The target was a LytR/AlgR family response regulator transcription factor from Eubacteriales.

Target sequence: MHQTTTLHESGFDGEKKDDRKILKQYLEKIMGYMEENKCSRKRFLVLPYRKNEFVLDEEEIEYIERDKRITKIHTLNGIVLTTMKMSEVEAYLDKERFVMCHNSFIVNLEKIRIFGRAEITLRSGDKVPISRSHWKQTRDTFERWTEENMKKGGV

Starting minibinder sequence: SEPVFFTFNKKVTPQQVAEQFNKYGFDAHVTPLGGGKYYAIMATRPKDGKREYVIVLMKDPKDPSEVLVGRYEEETMKIIRELLKKL

Predicted complex (target, then binder):
Amino acid sequence: MHQTTTLHESGFDGEKKDDRKILKQYLEKIMGYMEENKCSRKRFLVLPYRKNEFVLDEEEIEYIERDKRITKIHTLNGIVLTTMKMSEVEAYLDKERFVMCHNSFIVNLEKIRIFGRAEITLRSGDKVPISRSHWKQTRDTFERWTEENMKKGGV
Amino acid sequence: SEPVFFTFNKKVTPQQVAEQFNKYGFDAHVTPLGGGKYYAIMATRPKDGKREYVIVLMKDPKDPSEVLVGRYEEETMKIIRELLKKL
Repeated sequence: MHQTTTLHESGFDGEKKDDRKILKQYLEKIMGYMEENKCSRKRFLVLPYRKNEFVLDEEEIEYIERDKRITKIHTLNGIVLTTMKMSEVEAYLDKERFVMCHNSFIVNLEKIRIFGRAEITLRSGDKVPISRSHWKQTRDTFERWTEENMKKGGV
Repeated sequence: SEPVFFTFNKKVTPQQVAEQFNKYGFDAHVTPLGGGKYYAIMATRPKDGKREYVIVLMKDPKDPSEVLVGRYEEETMKIIRELLKKL
């Protein structure tokens, strides 16, 4: 493997230089976030909305809600909006800590206060439904999570 | 100090990079940026009683692929160069 030479001085050098500039800007943003946040589990999302992008620690997420064309990320500090689709967000989340309980909802297992028969109550008091088609997977995932973590007074 | 670009002779995906970091003892995951035009691979490991973070950035993979790596301690940079070389 070799580092890039300086042979990219043609007309498309502008596009490649723009990409490298953008990557450096992302690096600065992410490194700045990492320096300000000292979480032990280091999974982040970068969430586009309009012309802005928001860096979010997955540990701050309580639950995720799809509202028509907008995905709402409910966090400890408020709601973060993103144009990412639910399937895209789900694909990048920690599958051991998040479960899709409904086509329009993903929950953070660590933030569940009450796991009910048809709904989940989160630590905030917010409630989200569990759909019939997601019921078995949601229950099984939650039971597995509690078994691995129940020393701390599981359900 | 200054971040470093690495260029491959082939197409390399963000998932392949993350998997390679995992083989070297990191816990790595991929996060899309700019609506999927760019990607971040965020890799962590325990080191000297703390957690070390390595960030690798790349464009949506094309042939050839290019990655931007942050600058870290030389011991860590040697590991990164080795794991990228073996992709």

All structures and effects described here came from computational prediction and may not reflect real binding.

## Trial 1: P32M

Binder P32, in strand 2, lay against target Y92. With P32M, predicted affinity stayed level, and the starting design remained the parent. The methionine also reached target M84 and E88, but binder T31 lost contact with target V46, which may have offset the wider reach.

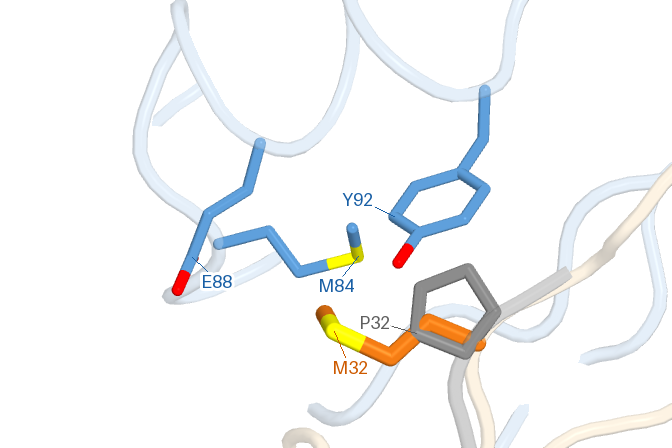
P32M with target M84, E88 and Y92; in the close-ups, the old side chain is gray, the new one orange and target residues blue. Here and below, any dashes link polar atoms that lie close in one sampled model; some don't hold up in repeat predictions, and the text doesn't count them.

## Trial 2: H29E

Binder H29, also in strand 2, rested on target R43 and hydrogen-bonded to the backbone of target F44. In the H29E variant, the predicted interaction was weakened, and the change was dropped. The model could not place the binder with confidence. Glutamate might seem a natural partner for arginine, but the ring it replaced may have mattered more than charge.

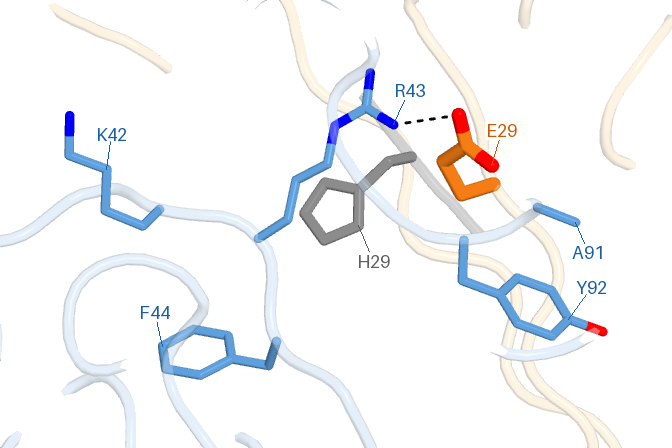
H29E with target K42, R43 and F44.

## Trial 3: H29Y+Y39F

This trial changed binder H29, beside target R43 and F44, and Y39, which grazed target Y92 from strand 3. The modelled interface after H29Y+Y39F was plausibly more stable, and this design became the parent.

Y29 kept the histidine's contacts, and F39 still only grazed Y92. Binder M42 gained target I30, while T31 slipped away from target L45 and V46. A larger aromatic face may suit the flat guanidinium group of R43, but neither change was tested alone.

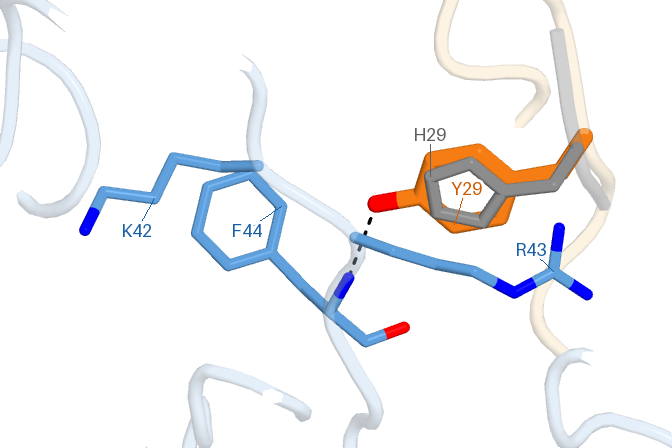
H29Y with target K42, R43 and F44.

## Trial 4: L68K+K85L

Binder L68, in strand 5, touched L23 and L27 on a target helix, and K85, in helix 2, touched target L7. Per the model, L68K+K85L probably lowered affinity, so the parent was kept.

K68 met L23 and K24 but lost L27, while L85 still touched L7. A positive charge beside target leucines and a lysine was a possible cost, though K85L could also have contributed.

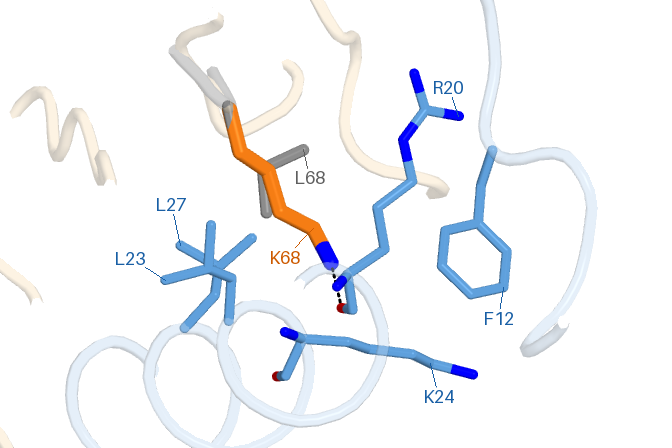
L68K with target L23, K24 and L27.

## Trial 5: Y29E

Binder Y29 lay on target R43 and hydrogen-bonded to the target's F44 backbone. Y29E was predicted to weaken binding greatly and was rejected. Again, no reliable binding arrangement emerged. Glutamate had now fared poorly in place of two different rings, suggesting that a nearby positive charge was not enough to make this site suit an acid.

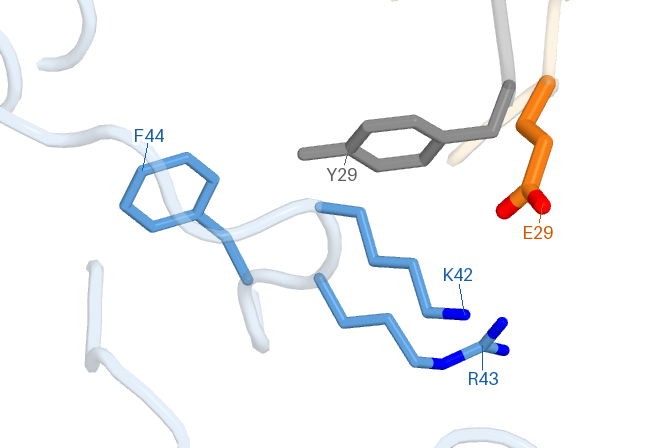
Y29E with target K42, R43 and F44.

## Trial 6: T31V

In the parent, binder T31 made only glancing contact with target F44, L45, V46 and Y92. Were the binder to take on T31V, the expected result would be improved binding, and the change was carried forward.

V31 settled against F44, L45 and V46, although binder Y29 lost its hydrogen bond to F44. Valine has nearly the shape of threonine, with a methyl in place of the hydroxyl. It probably matched this hydrophobic target strand better while keeping the β-branching that strands favor.

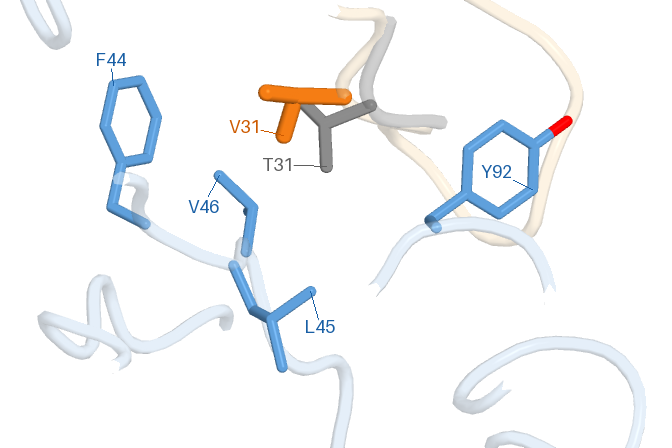
T31V with target F44, L45, V46 and Y92.

## Trial 7: F5H+P32A

Binder F5, in strand 1, lay against target R20 and K24, and P32 against target Y92. Predicted affinity was essentially unchanged by F5H+P32A, and the parent stood.

H5 kept only R20, and A32 kept Y92. Salt bridges appeared from binder E2 to target K24 and from binder E66 to target K16. Both changed positions seemed tolerant, although these bridges could have masked a small loss.

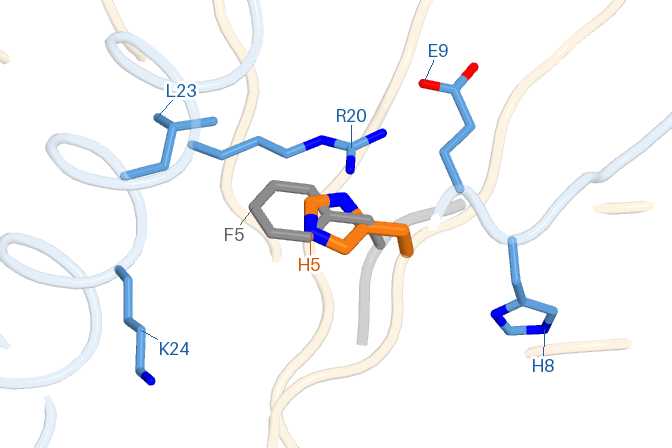
F5H with target R20, L23 and K24.

## Trial 8: I55L

Binder I55, in strand 4, met L27, I30 and M31 on the target helix. In the I55L variant, the modelled interaction was weaker, so isoleucine was retained.

Leucine touched the same residues, but the surroundings shifted. Binder Y29 gained hydrogen bonds to the target backbone, while binder M42 lost target I30 and binder Y53 lost its bond to the target's S40 backbone. Moving the side chain's branch point probably disturbed a close fit.

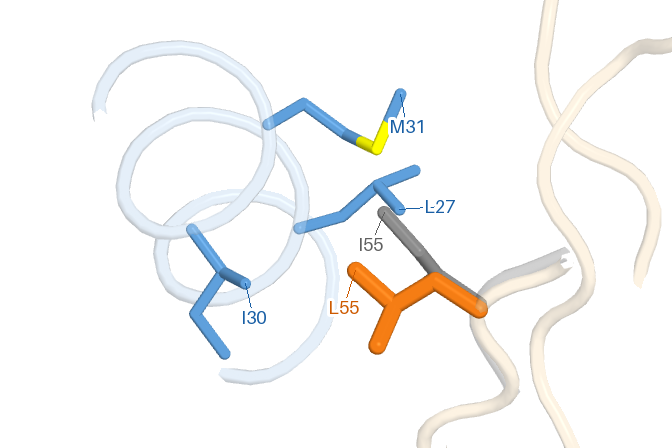
I55L with target L27, I30 and M31.

## Trial 9: Y53N+E66D

Binder Y53, in strand 4, touched target M34 and hydrogen-bonded to the backbone of target S40. Binder E66, in strand 5, formed a salt bridge with target R20. After Y53N+E66D, the predicted interface was plausibly as stable as before, and neither change was kept.

N53 held M34 without the hydrogen bond, and D66 preserved the bridge. Neither the ring nor the longer acid appeared essential in this parent.

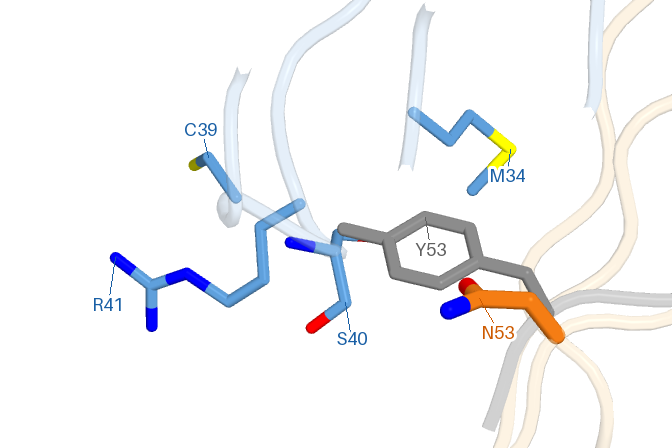
Y53N with target M34, C39, S40 and R41.

## Trial 10: P3A+V31S

Binder P3, in a loop, touched target L27, while V31 covered target F44, L45 and V46. The model indicated that P3A+V31S probably lowered affinity sharply, and the pair was discarded.

Both new side chains only brushed their former partners. A small, polar serine likely left the hydrophobic strand poorly covered, in keeping with the earlier preference for valine over threonine. The share of the loss due to P3A was not isolated.

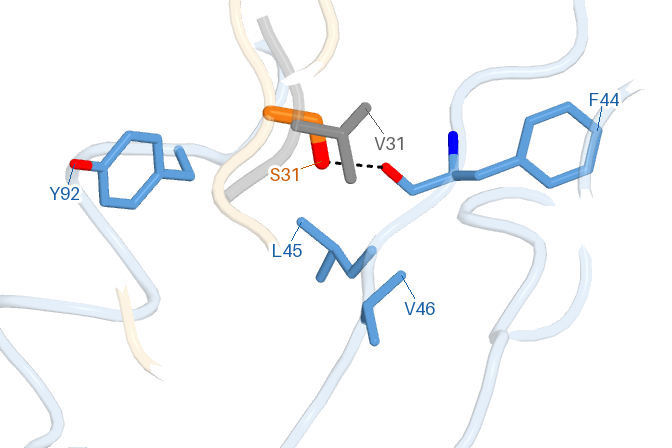
V31S with target F44, L45, V46 and Y92.

## Trial 11: Y29Q+M42F

Binder Y29 rested on target R43, and binder M42, in strand 3, contacted target I30, M34 and F44. Y29Q+M42F was expected to weaken binding substantially and was not adopted.

Q29 kept R43 and added a hydrogen bond to the F44 backbone, while F42 lost I30. Removal of the ring at 29, the rigid bulk added at 42, or both could have been responsible.

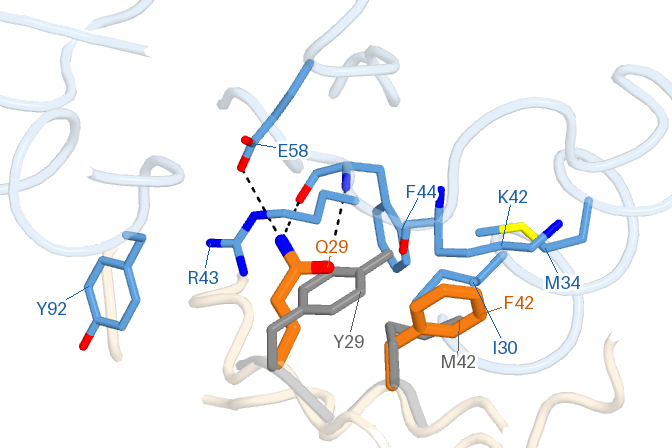
Y29Q+M42F with target I30, M34, R43 and F44.

## Trial 12: V31Y

Binder V31 sat against target F44, L45 and V46. If the binder took on V31Y, the predicted result would be a large loss of binding, so valine stayed.

Y31 reached target Y92 and hydrogen-bonded to the V46 backbone, but gave up F44. Nearby, binder V30 lost Y92, and the backbone of binder G34 lost its hydrogen bond to target E53. The ring was probably too large for the site, displacing its neighbors as it made contacts of its own.

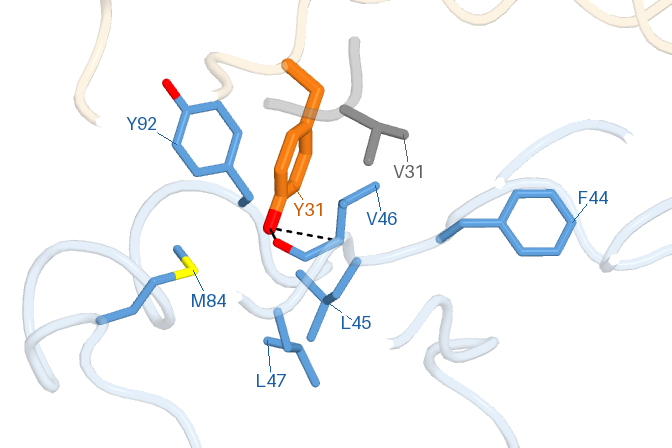
V31Y with target F44, L45, V46 and Y92.

## Trial 13: F5W

Binder F5 touched target R20 and K24. With F5W, computed affinity held about steady, and the parent was unchanged. W5 lay against R20 and L23, and its backbone hydrogen-bonded to that of target S10. The site apparently had room for a larger ring, which traded contacts without a net benefit.

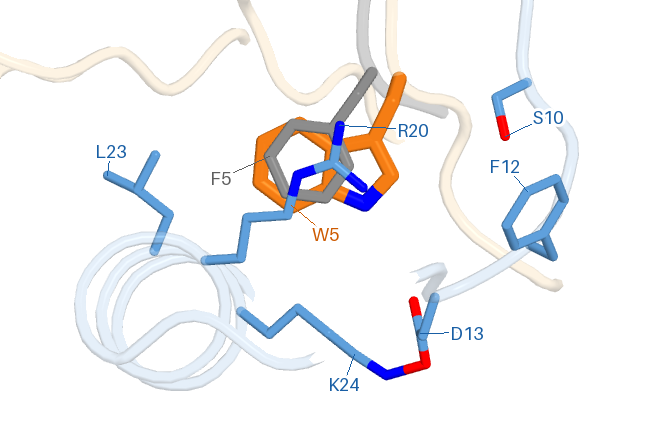
F5W with target S10, R20, L23 and K24.

## Trial 14: L68A

Binder L68 contacted target L23, K24 and L27. In the L68A variant, the predicted interaction was preserved, and the parent was kept.

A68 touched only L23, while binder E2 gained a salt bridge to target K24 that may have compensated. Leucine's bulk thus seemed dispensable, so the loss in trial 4 more likely arose from the introduced lysine or from K85L.

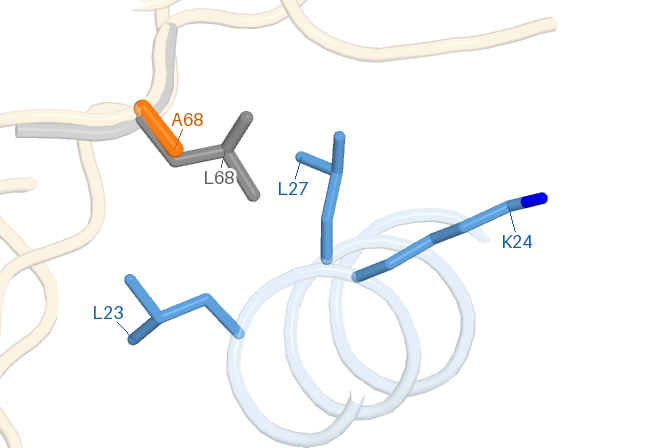
L68A with target L23, K24 and L27.

## Trial 15: F5Y+M42V

Binder F5 lay on target R20 and K24, and binder M42 on target I30, M34 and F44. The computed interface after F5Y+M42V was plausibly more stable, making this design the new parent.

Y5 kept R20, and V42 kept M34 and F44. Binder L33 picked up I30, and binder Y53 gained target M31 and a hydrogen bond to target E35, while losing its bond to S40. A compact valine may have let its neighbors settle against the target helix, but its effect was not separated from that of F5Y.

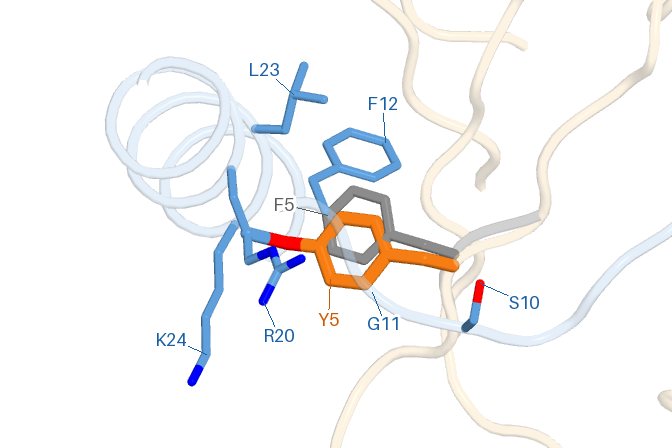
F5Y with target R20, L23 and K24.

## Trial 16: V42A

Binder V42 touched target M34 and F44. According to the model, V42A probably reduced affinity, and valine was retained.

A42 reached only F44, and binder Y53 lost both target M31 and its hydrogen bond to target E35. Alanine was likely too small to span the space between the target's helix and strand.

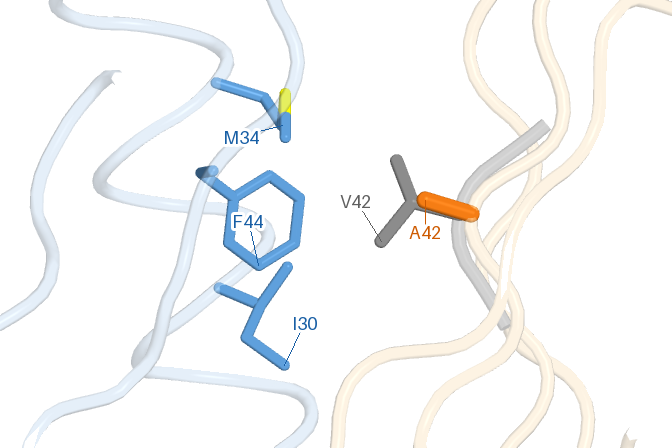
V42A with target I30, M34 and F44.

## Trial 17: Y38M+M58R

Binder Y38, in strand 3, lay along target D19, I22, L23 and Y26 and hydrogen-bonded to D19. Binder M58, in strand 4, only skimmed L23. Y38M+M58R was predicted to weaken binding severely and was rejected.

M38 kept the hydrophobic contacts but lost D19 entirely, and R58 found no lasting partner on the target. Binder D27 also lost its salt bridge to target R41. Losing tyrosine's ring and hydroxyl was a plausible cause, although the arginine may have disturbed the binder as well.

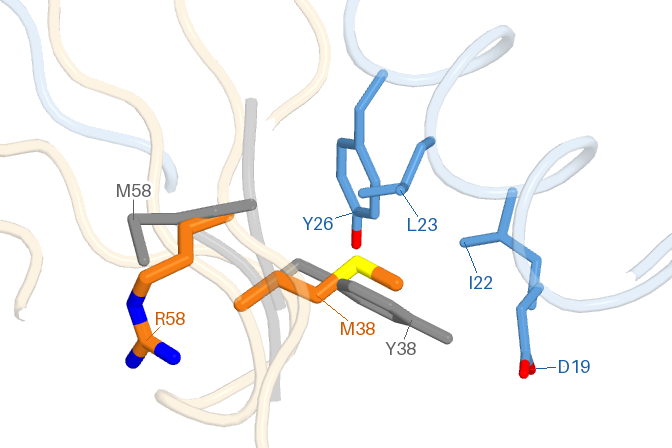
Y38M+M58R with target D19, I22, L23 and Y26.

## Trial 18: F6L+N9Q

Neither binder F6, in strand 1, nor N9, in a loop, touched the target consistently. Were the binder to adopt F6L+N9Q, no real change in binding would be expected, and the parent stayed. L6 met target L7 and Q9 brushed target H8, contacts that were probably too peripheral to matter.

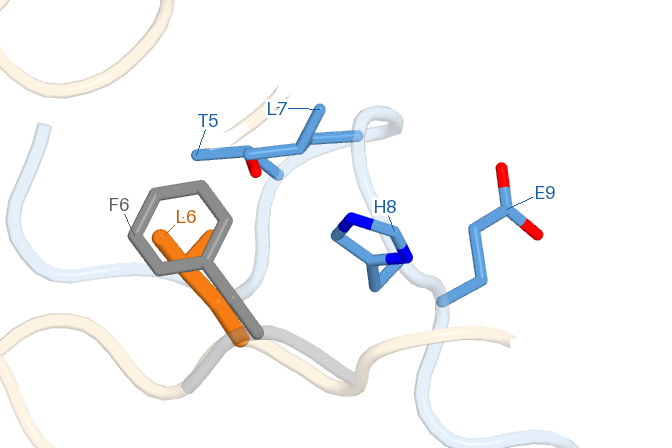
F6L with target T5, L7, H8 and E9.

## What the predictions favored

The best design came from trial 15 and carried F5Y+H29Y+T31V+Y39F+M42V. It was predicted to bind far better than the starting design, with a confidently modelled interface.

Final sequence: SEPVYFTFNKKVTPQQVAEQFNKYGFDAYVVPLGGGKYFAIVATRPKDGKREYVIVLMKDPKDPSEVLVGRYEEETMKIIRELLKKL

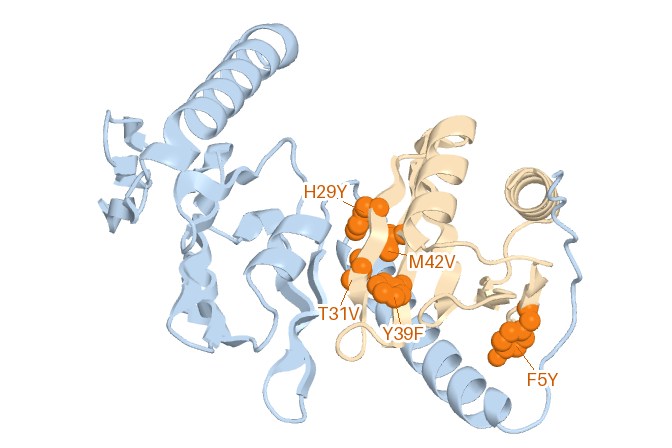
The final complex, with the target pale blue, the binder pale orange and side chains that differ from the start as orange spheres.

Along the target's R43–V46 segment, the predictions favored an aromatic ring at binder position 29 and a compact hydrophobic residue at 31. Valine there did better than either threonine or tyrosine, and it was the only retained change tested alone.

Against the target helix, the favored design used valine at binder position 42, isoleucine at 55, and a tyrosine at 38 that combined hydrophobic contact with a hydrogen bond to target D19. Binder L33 and L57 also covered this helix but were never varied. Positions 5, 6, 9, 32, 53, 66 and 68 accepted at least some replacements with little predicted effect.

The predictions argued against glutamate at 29, tyrosine at 31, alanine at 42 and leucine at 55. Serine at 31, glutamine at 29, phenylalanine at 42, methionine at 38 and lysine at 68 were suspect, but appeared only in paired changes. Overall, the predictions favored closely fitting hydrophobic side chains at the center of the interface over added bulk or extra hydrogen bonds.